# Swaps in a minibinder against a DUF6884 domain-containing protein

The target was a DUF6884 domain-containing protein from Alphaproteobacteria.

Target sequence: MDEAIYLVSCVATKAATRSAAADLYQSDWFRKARAYVESTGCRWFILSAEHGLLRPSRRVGPYDTTLAAMGARGRREWGVRVAAQLDRALGRGFRGELIFLAGRHYRTPLLDYAADRARVPMEGLGIGQQKAWLAAQIREAREKAMRAAQLDLFADCRRSDEGV

Starting binder sequence: QTLEEVLAEVDALMAEAFRYLPERQRRQLERVKFLLNIGPPDEEMRRYNQARARFLRELIRAKRAQ

Predicted starting complex, target first:
């Protein structure tokens, strides 16, 4: 089955110099969102007001463009551009979930494109609740990975002790 | 023990553990390292890495006994 992918909106506060896109955005919310999506192992992209769909590793400089400042027509045109970028990145037959960690201005222009694939796990949450939700997901991922490693890495040792 | 000291201990223990592990299990430990170290370098990160150091010491001991 097709994997899920995450779409994470950019934030206004940015590093002063060119950086990998994942390192450019300087807010507690963005750092938590990045940490969460990286914990899933899924592909993820940044929704950039300036660049459209942005791979996290792409080096980019700071910019001042925001979707909030564009007006409705500008956001719609941005959405058409990003949808085309998504088709190129995922293929037009992609059927996996599109999981939005993005505010209304970044999410709304893409909802027709995403259709029934759209998921908005933090829908209805305020910013503080979103940070708490993200932190909880990261904690759960850590604990699951540690438990899985303990079970897997020690399994051969138990069998050795018992049988041979 | 400071976060810096714990991280250095974990790195040394991972290098030793890798001597006993196939590639799949080495990648599993690298994923755990990644997950424990994302986010701010705070007290929670230090505690997770301390637990990881204990885990790695037990693993090495068990592998040496085989």
């Amino acid at each position: 089955m097709d994997e899920a992918i995450y779409l994470v909106s950019c934030v206004a506060t940015k590093a002063a110099t060119r950086s990998a896109a994942a390192d450019l955005y300087q807010s507690d919310w963005f750092r938590k969102a990045r940490a969460y999506v990286e914990s899933t192992g899924c592909r993820w992209f940044i929704l950039s007001a300036e660049h459209g769909l942005l791979r996290p590793s792409r080096r980019v400089g700071p910019y001042d463009t925001t979707l909030a400042a564009m007006g409705a027509r500008g956001r719609r045109e941005w959405g058409v551009r990003v949808a085309a970028q998504l088709d190129r990145a995922l293929g037009r037959g992609f059927r996996g979930e599109l999981i939005f960690l993005a505010g209304r201005h970044y999410r709304t222009p893409l909802l027709d494109y995403a259709a029934d694939r759209a998921r908005v796990p933090m829908e209805g949450l305020g910013i503080g609740q979103q940070k708490a939700w993200l932190a909880a997901q990261i904690r759960e991922a850590r604990e699951k990975a540690m438990r899985a490693a303990q079970l897997d890495l020690f399994a051969d040792c138990r069998r050795s002790d018992e049988g041979v | 023990q400071t976060l810096e000291e714990v991280l250095a201990e974990v790195d040394a223990l991972m290098a030793e553990a890798f001597r006993y592990l196939p590639e799949r299990q080495r990648r599993q430990l690298e994923r755990v390292k990644f997950l424990l170290n994302i986010g701010p370098p705070d007290e929670e990160m230090r505690r997770y890495n301390q637990a990881r150091a204990r885990f790695l010491r037990e693993l090495i001991r068990a592998k040496r006994a085989q």

All structures and binding effects below were computed, and none was measured.

## Step 1: Y48H

Y48, on the binder's helix 3, rested against target R142 and M146. Y48H gave what was likely a poorer binder than the starting design, which remained the baseline. The histidine only grazed R142, although binder L35 gained side-chain contact there. The smaller ring probably covered too little of this patch.

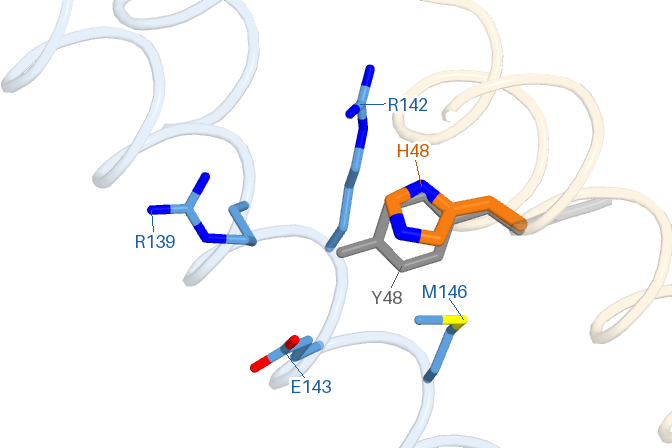
Y48H near target R142 and M146, with the old side chain gray, the new one orange and target residues blue. In every panel, a dashed line is a polar contact in that particular model; a bond that most other predictions lack is treated as absent in the text.

## Step 2: K63W

Binder K63, late in helix 3, lay against target C157. The K63W complex was predicted to hold together far less tightly than the baseline. Tryptophan lost that contact and merely brushed target L153. The bulky ring may have fitted poorly, but the contacts did not explain so large a drop.

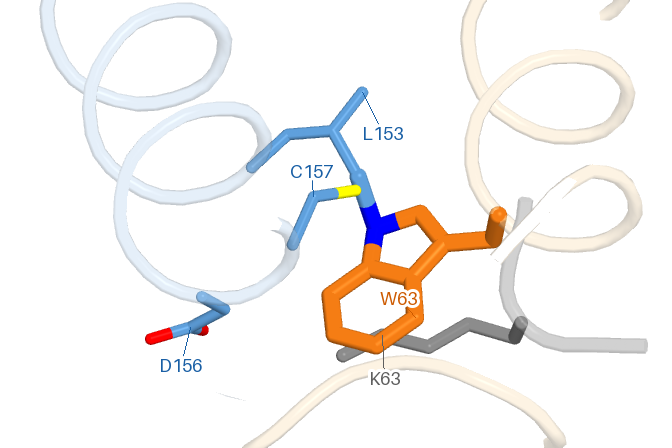
K63W beside target L153, D156 and C157.

## Step 3: F34Y/E44I

Binder F34, on helix 2, leaned on target E38, while binder E44, on helix 3, had faint contact with target R139 and R142. The F34Y/E44I variant was expected to show much weaker binding than the baseline. Tyrosine kept the E38 contact and added a hydrogen bond, but isoleucine found no lasting partner, and binder Y48 came away from R142. Removing an acid near the arginines was a plausible cost, though neither swap was tried alone.

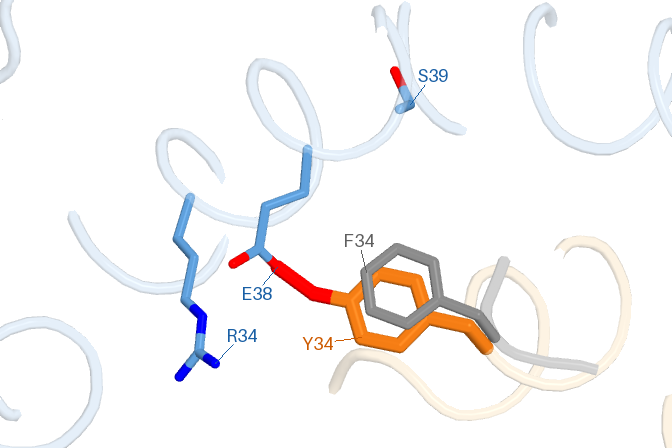
F34Y with target R34, E38 and S39.

## Step 4: Q28N

Binder Q28, on helix 2, sat against target A149. Applied to the baseline, Q28N disfavored predicted binding. Asparagine hydrogen-bonded to target D152 and no longer covered A149. The new bond apparently did not repay the packing lost with the shorter side chain.

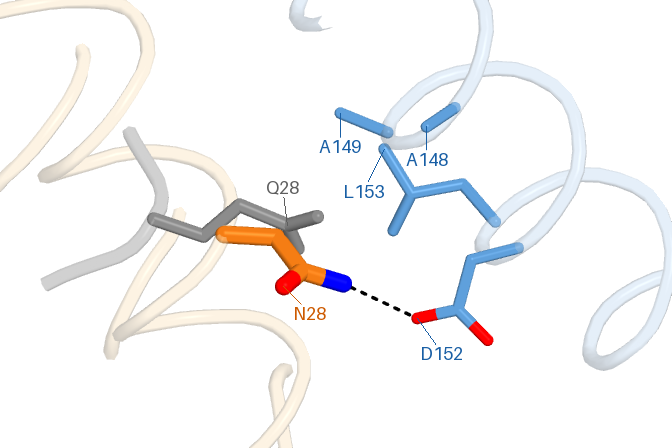
Q28N near target A149 and D152.

## Step 5: I38P

In the binder loop between helices 2 and 3, I38 touched target A35 and made a backbone hydrogen bond to target R142. Summed up briefly, the prediction for I38P was far worse. The variant could not be placed reliably on the target, so its contacts were unknown. Proline restricts the backbone and may have distorted the loop that met R142.

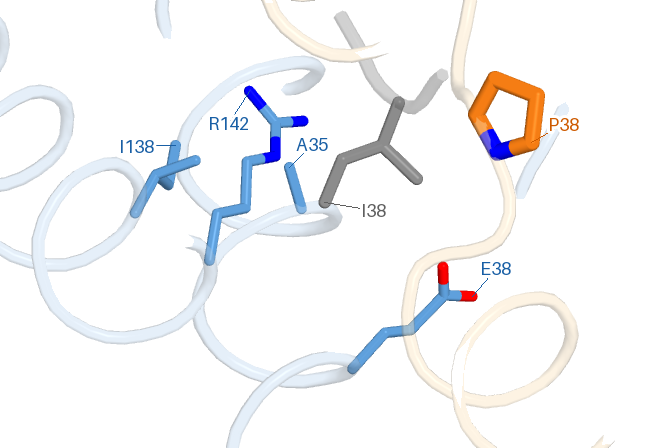
I38P with target A35, E38, I138 and R142.

## Step 6: R52L

Binder R52, on helix 3, had no consistent contact with the target. For the R52L variant, the computed affinity improved, and it became the baseline. Leucine made light contact with target M146, while binder L21 lost its contact with target L153. A nonpolar side chain probably suited the neighborhood of the methionine better than a charged one.

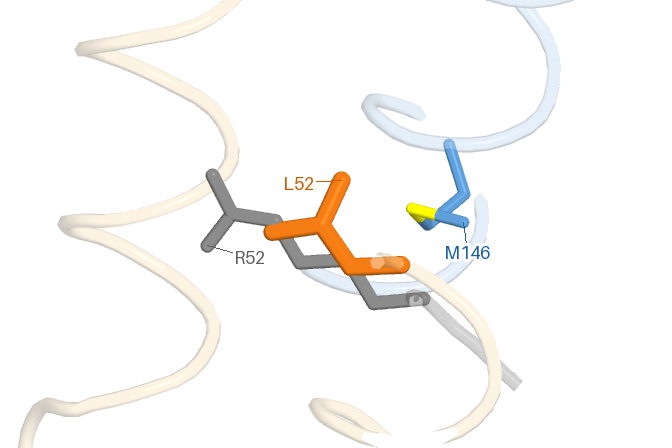
R52L beside target M146.

## Step 7: L35F

Binder L35, on helix 2, nestled against target S39, and its backbone hydrogen-bonded to target R142. L35F gave a much poorer predicted binder than the baseline. Phenylalanine kept both contacts and reached target A145, but hydrogen bonds disappeared between binder R31 and the S39 backbone, and between binder Y48 and target E143. The larger ring may have pushed neighboring parts of the interface out of place.

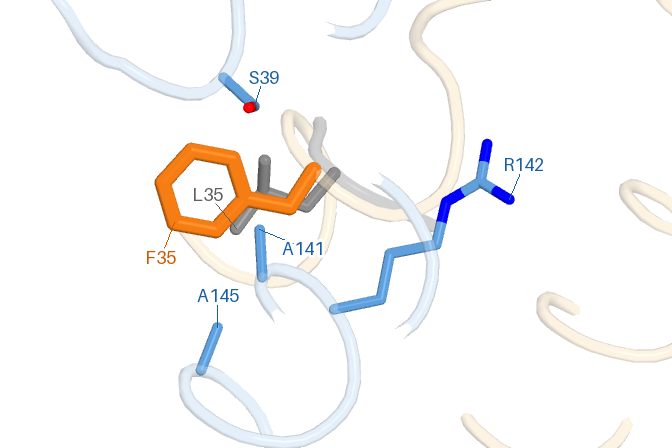
L35F among target S39, A141, R142 and A145.

## Step 8: F55M

Binder F55, on helix 3, lay across target A149, Q150, L153 and F154. The F55M complex was modelled as binding more tightly than the baseline, and the swap was carried forward. Methionine kept all those partners except L153, which binder L21 touched again. Binder L36 gained a backbone hydrogen bond to target R142, and binder E44 a salt bridge to target R139, while binder A62 and K63 lost their contacts around target F154 and C157. A flexible hydrophobic side chain perhaps let the binder settle closer to the arginines.

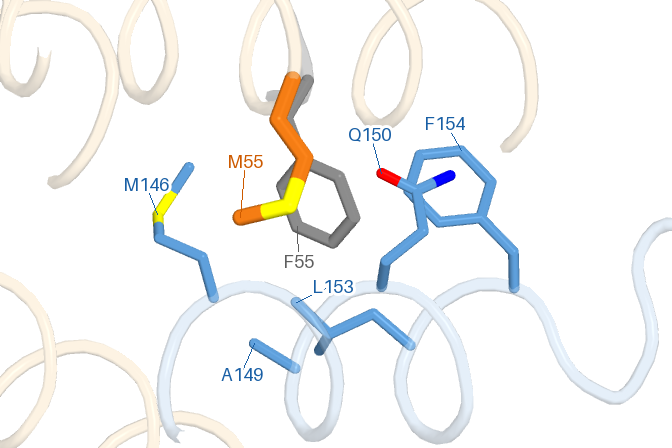
F55M with target A149, Q150, L153 and F154.

## Step 9: F34Q

The ring of binder F34, on helix 2, rested on target E38. The F34Q variant was expected to bind on par with the baseline, and it was not kept. Glutamine had no stable partner, but binder L35 gained contact with target A141 and R142, and binder I38 with E38. Meanwhile, binder Q25 lost a hydrogen bond to target D152, and binder V32 left target M146. These changes seemingly balanced out.

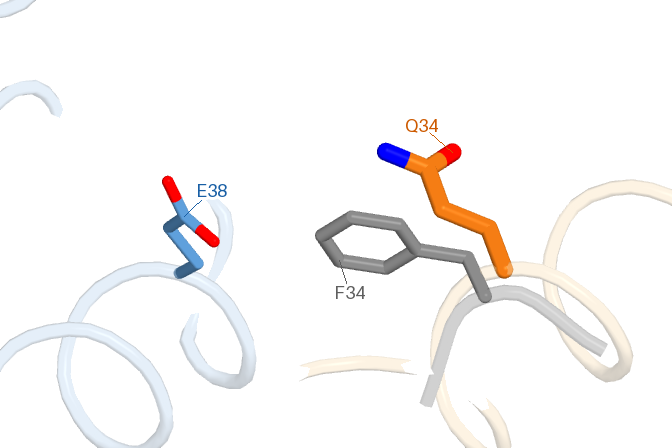
F34Q beside target E38.

## Step 10: R31Q

Binder R31, on helix 2, only skimmed target S39 in this baseline. Applied here, R31Q was computed to disfavor binding. Glutamine made marginal contact with target E38 and S39. Arginine had hydrogen-bonded to the S39 backbone in earlier models, so its reach may have mattered, as might its charge near E38.

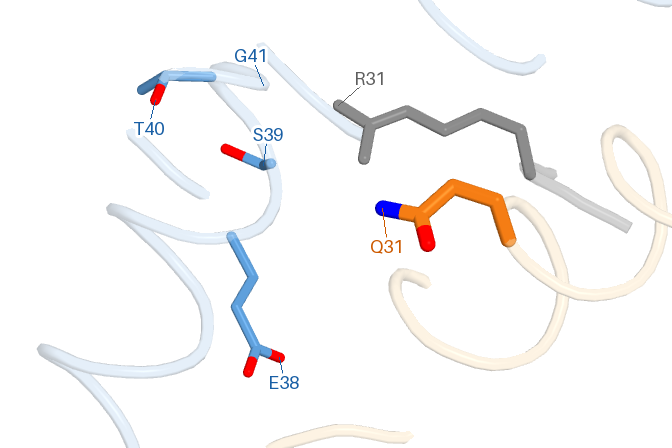
Binder swap R31Q near target E38 and S39.

## Step 11: Q66R

Q66, the binder's last residue, lightly touched target D156 and C157. In a word, the prediction for Q66R was neutral, and the baseline stayed. Arginine brushed the same residues. The chain end was probably too mobile to profit from the nearby negative charge.

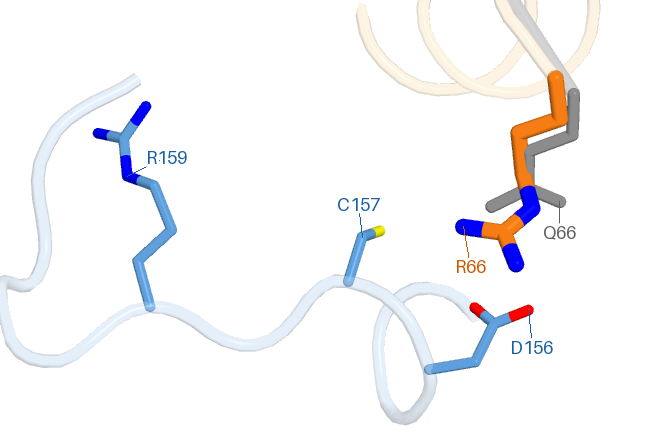
Q66R with target D156, C157 and R159.

## Step 12: M55Q

Binder M55, on helix 3, contacted target A149, Q150 and F154. For the M55Q variant, the predicted affinity declined from the baseline. Glutamine stayed against F154 and hydrogen-bonded to Q150 but lost A149, while binder A62 regained target C157. Since glutamine is similar to methionine in length and flexibility, the site appeared to prefer a nonpolar side chain.

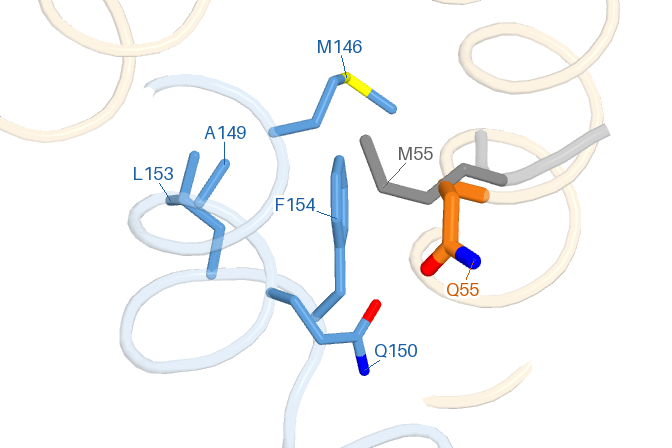
M55Q among target A149, Q150 and F154.

## Step 13: P40I

P40, in the binder loop before helix 3, grazed target D28, R31 and K32. P40I yielded what the prediction suggested was a poorer binder than the baseline. Isoleucine lay against target R142 instead. Binder L36 lost both its backbone bond to R142 and its contact with target M146, and binder M55 left target A149. Proline may have held the loop in a shape that supported those contacts.

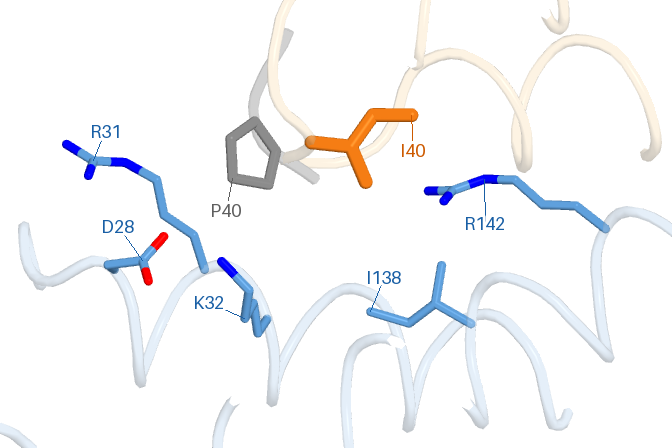
P40I with target D28, R31, K32 and R142.

## Step 14: Q25D/R31M

On helix 2, binder Q25 hydrogen-bonded to target D152 and touched target L153, while binder R31 skimmed target S39. The Q25D/R31M complex was predicted to be less tightly bound than the baseline. Aspartate kept only L153, and methionine had no regular partner. Binder Q28 gained a hydrogen bond to D152, but binder R24 lost its salt bridge there and binder L21 left L153. Repulsion between the aspartates was plausible, though losing binder R31 had already been unfavorable in step 10, so either swap could have contributed.

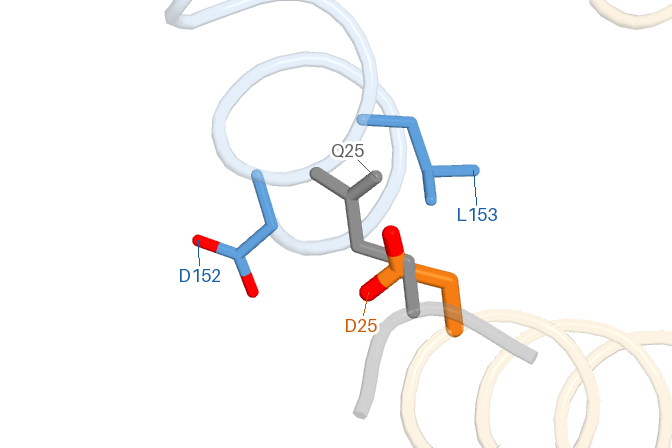
Q25D beside target D152 and L153.

## Step 15: L52Y

Binder L52, on helix 3, by now sat against target M146. The L52Y variant was expected to show binding on par with the baseline, so leucine stayed. Tyrosine preserved the M146 contact. Binder Y48 reached target R139 and binder K63 formed a salt bridge with target D156, while binder M55 lost target A149. The position seemed to have room for an aromatic ring without rewarding it.

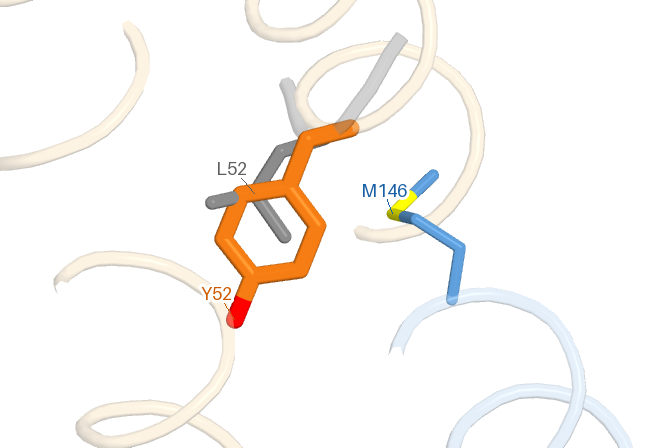
L52Y next to target M146.

## Step 16: Y48D/L52F

On helix 3, binder Y48 lay along target R142 and E143, hydrogen-bonding to the latter, and binder L52 touched target M146. Applied to the baseline, Y48D/L52F disfavored modelled binding. Phenylalanine kept M146, which binder M55 also reached, but aspartate scarcely met R142. Binder L36 lost its M146 contact and its backbone bond to R142, and binder E44 its salt bridge to target R139. The tolerated ring in step 15 and the decline in step 1 pointed toward the loss of Y48, without isolating it.

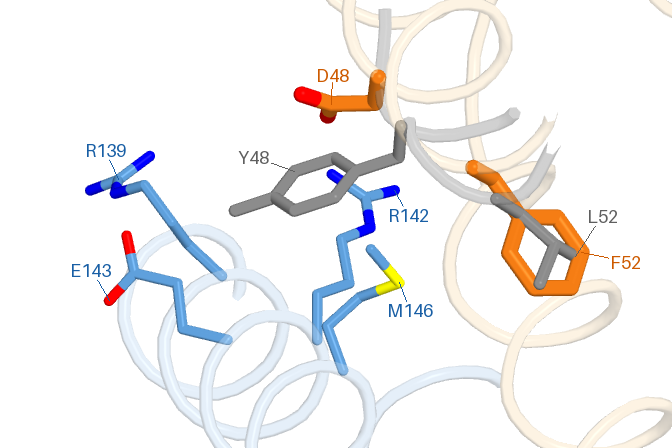
Y48D/L52F with target R139, R142, E143 and M146.

## Step 17: M45K/R46L

Early in helix 3, binder M45 brushed target R142, and binder R46 had no persistent target contact. In a word, the prediction for M45K/R46L was better, and both swaps joined the baseline. Leucine stayed clear of the target, while lysine put a positive charge close to R142, ordinarily a drawback. However, binder D42 gained a salt bridge to R142, and binder P40 settled against target K32. Better seating of the loop may have outweighed the repulsion, but neither swap could be credited separately.

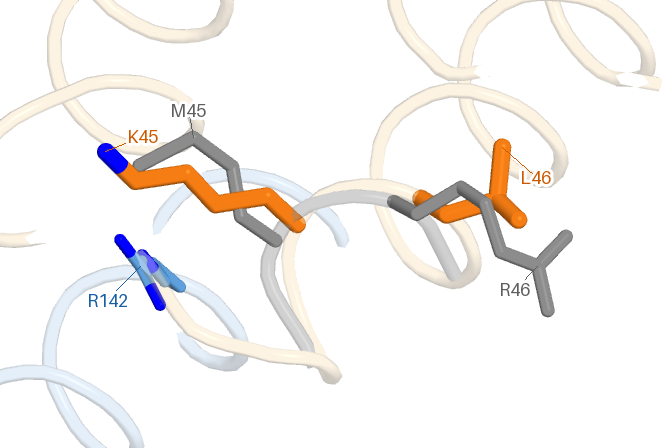
M45K/R46L with target R142.

## Step 18: L35E/P40A

Binder L35, on helix 2, touched target S39 and bonded through its backbone to target R142, while binder P40, in the loop, rested on target R31 and K32. For the L35E/P40A variant, the computed affinity declined sharply from the baseline. Glutamate retained leucine's contacts, but alanine only grazed R142. Binder L36 lost its backbone bond to R142 and its contact with target M146, and binder Q25 its bond to target D152. Binder Q28 gained contact with D152, and binder Q66 a hydrogen bond to the backbone of target D156. A partly buried charge, a loosened loop or both could have caused the decline.

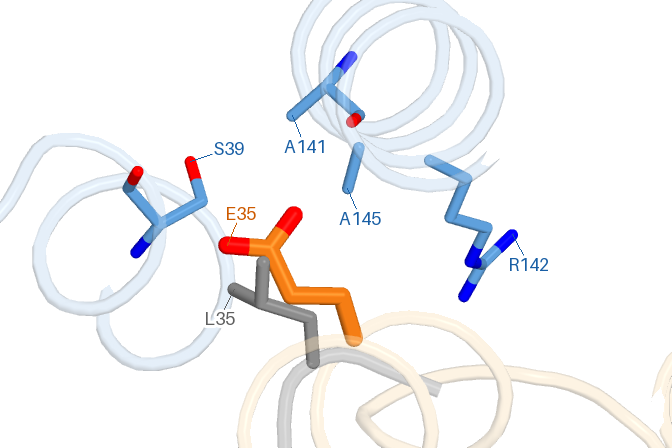
L35E among target S39, A141, R142 and A145.

## Step 19: L52R

Binder L52 lay against target M146, and L52R restored the original residue at this helix 3 position. The result was a poorer predicted binder than the baseline. Arginine kept only a glancing contact with M146, and binder L36 lost both M146 and its backbone bond to target R142. Together with steps 6 and 15, this suggested a preference for an uncharged, hydrophobic surface here.

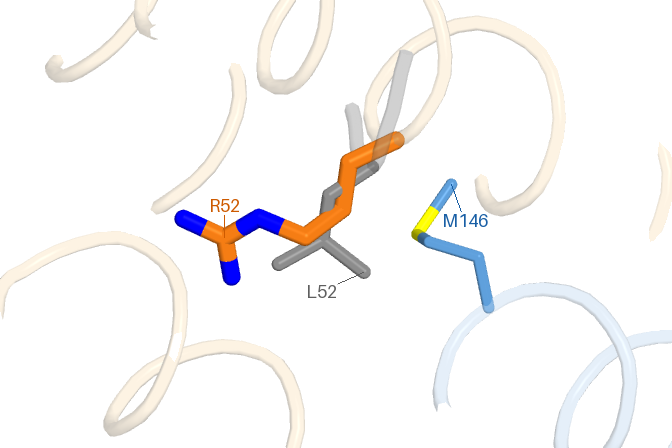
L52R alongside target M146.

## The final design

The best design was the baseline from step 17, carrying M45K/R46L/R52L/F55M. It was predicted to bind far better than the start, and its interface was modelled with confidence.

Final binder sequence: QTLEEVLAEVDALMAEAFRYLPERQRRQLERVKFLLNIGPPDEEKLRYNQALARMLRELIRAKRAQ

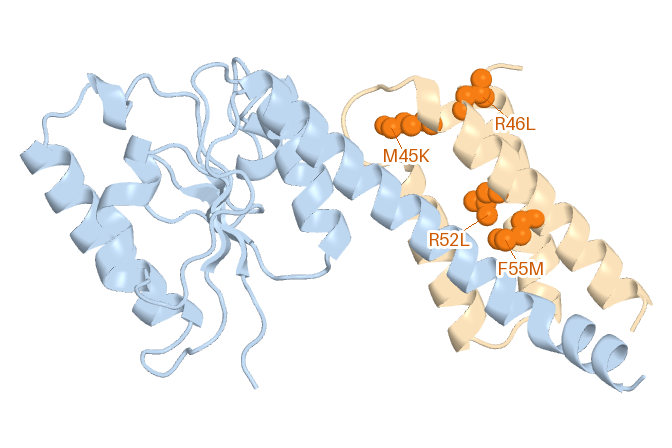
The final complex, with the target pale blue, the binder pale orange and the side chains changed by M45K/R46L/R52L/F55M as orange spheres.

## What the predictions favored

The predictions favored hydrophobic cover along the target helix bearing M146, A149, L153 and F154, supplied by binder L21, L29, V32, L36, L52, M55 and L59. At binder position 55, flexible, nonpolar methionine outperformed phenylalanine and glutamine. At 52, leucine beat arginine, and tyrosine did about as well as leucine.

Target R142 was the polar hub. It met the backbones of binder L35, L36 and I38, the acid of binder D42 and the ring of binder Y48. Nearby, the models favored leucine at binder position 35, tyrosine at 48, and a loop retaining I38 and P40. Complementary pairs flanked this region: binder E44 with target R139, binder R24 and Q25 with target D152, and binder R31 with the backbone of target S39. Binder positions 34 and 66 tolerated the single swaps tried.

The predictions argued against extra bulk at binder positions 35 and 63, proline at 38, and shorter side chains at 28, 31 and 48. Acids at 25, 35 and 48 and the loss of the acid at 44 also looked unfavorable, though they were tried only in paired swaps. A new hydrogen bond was not enough to improve predicted binding when it came at the expense of existing packing.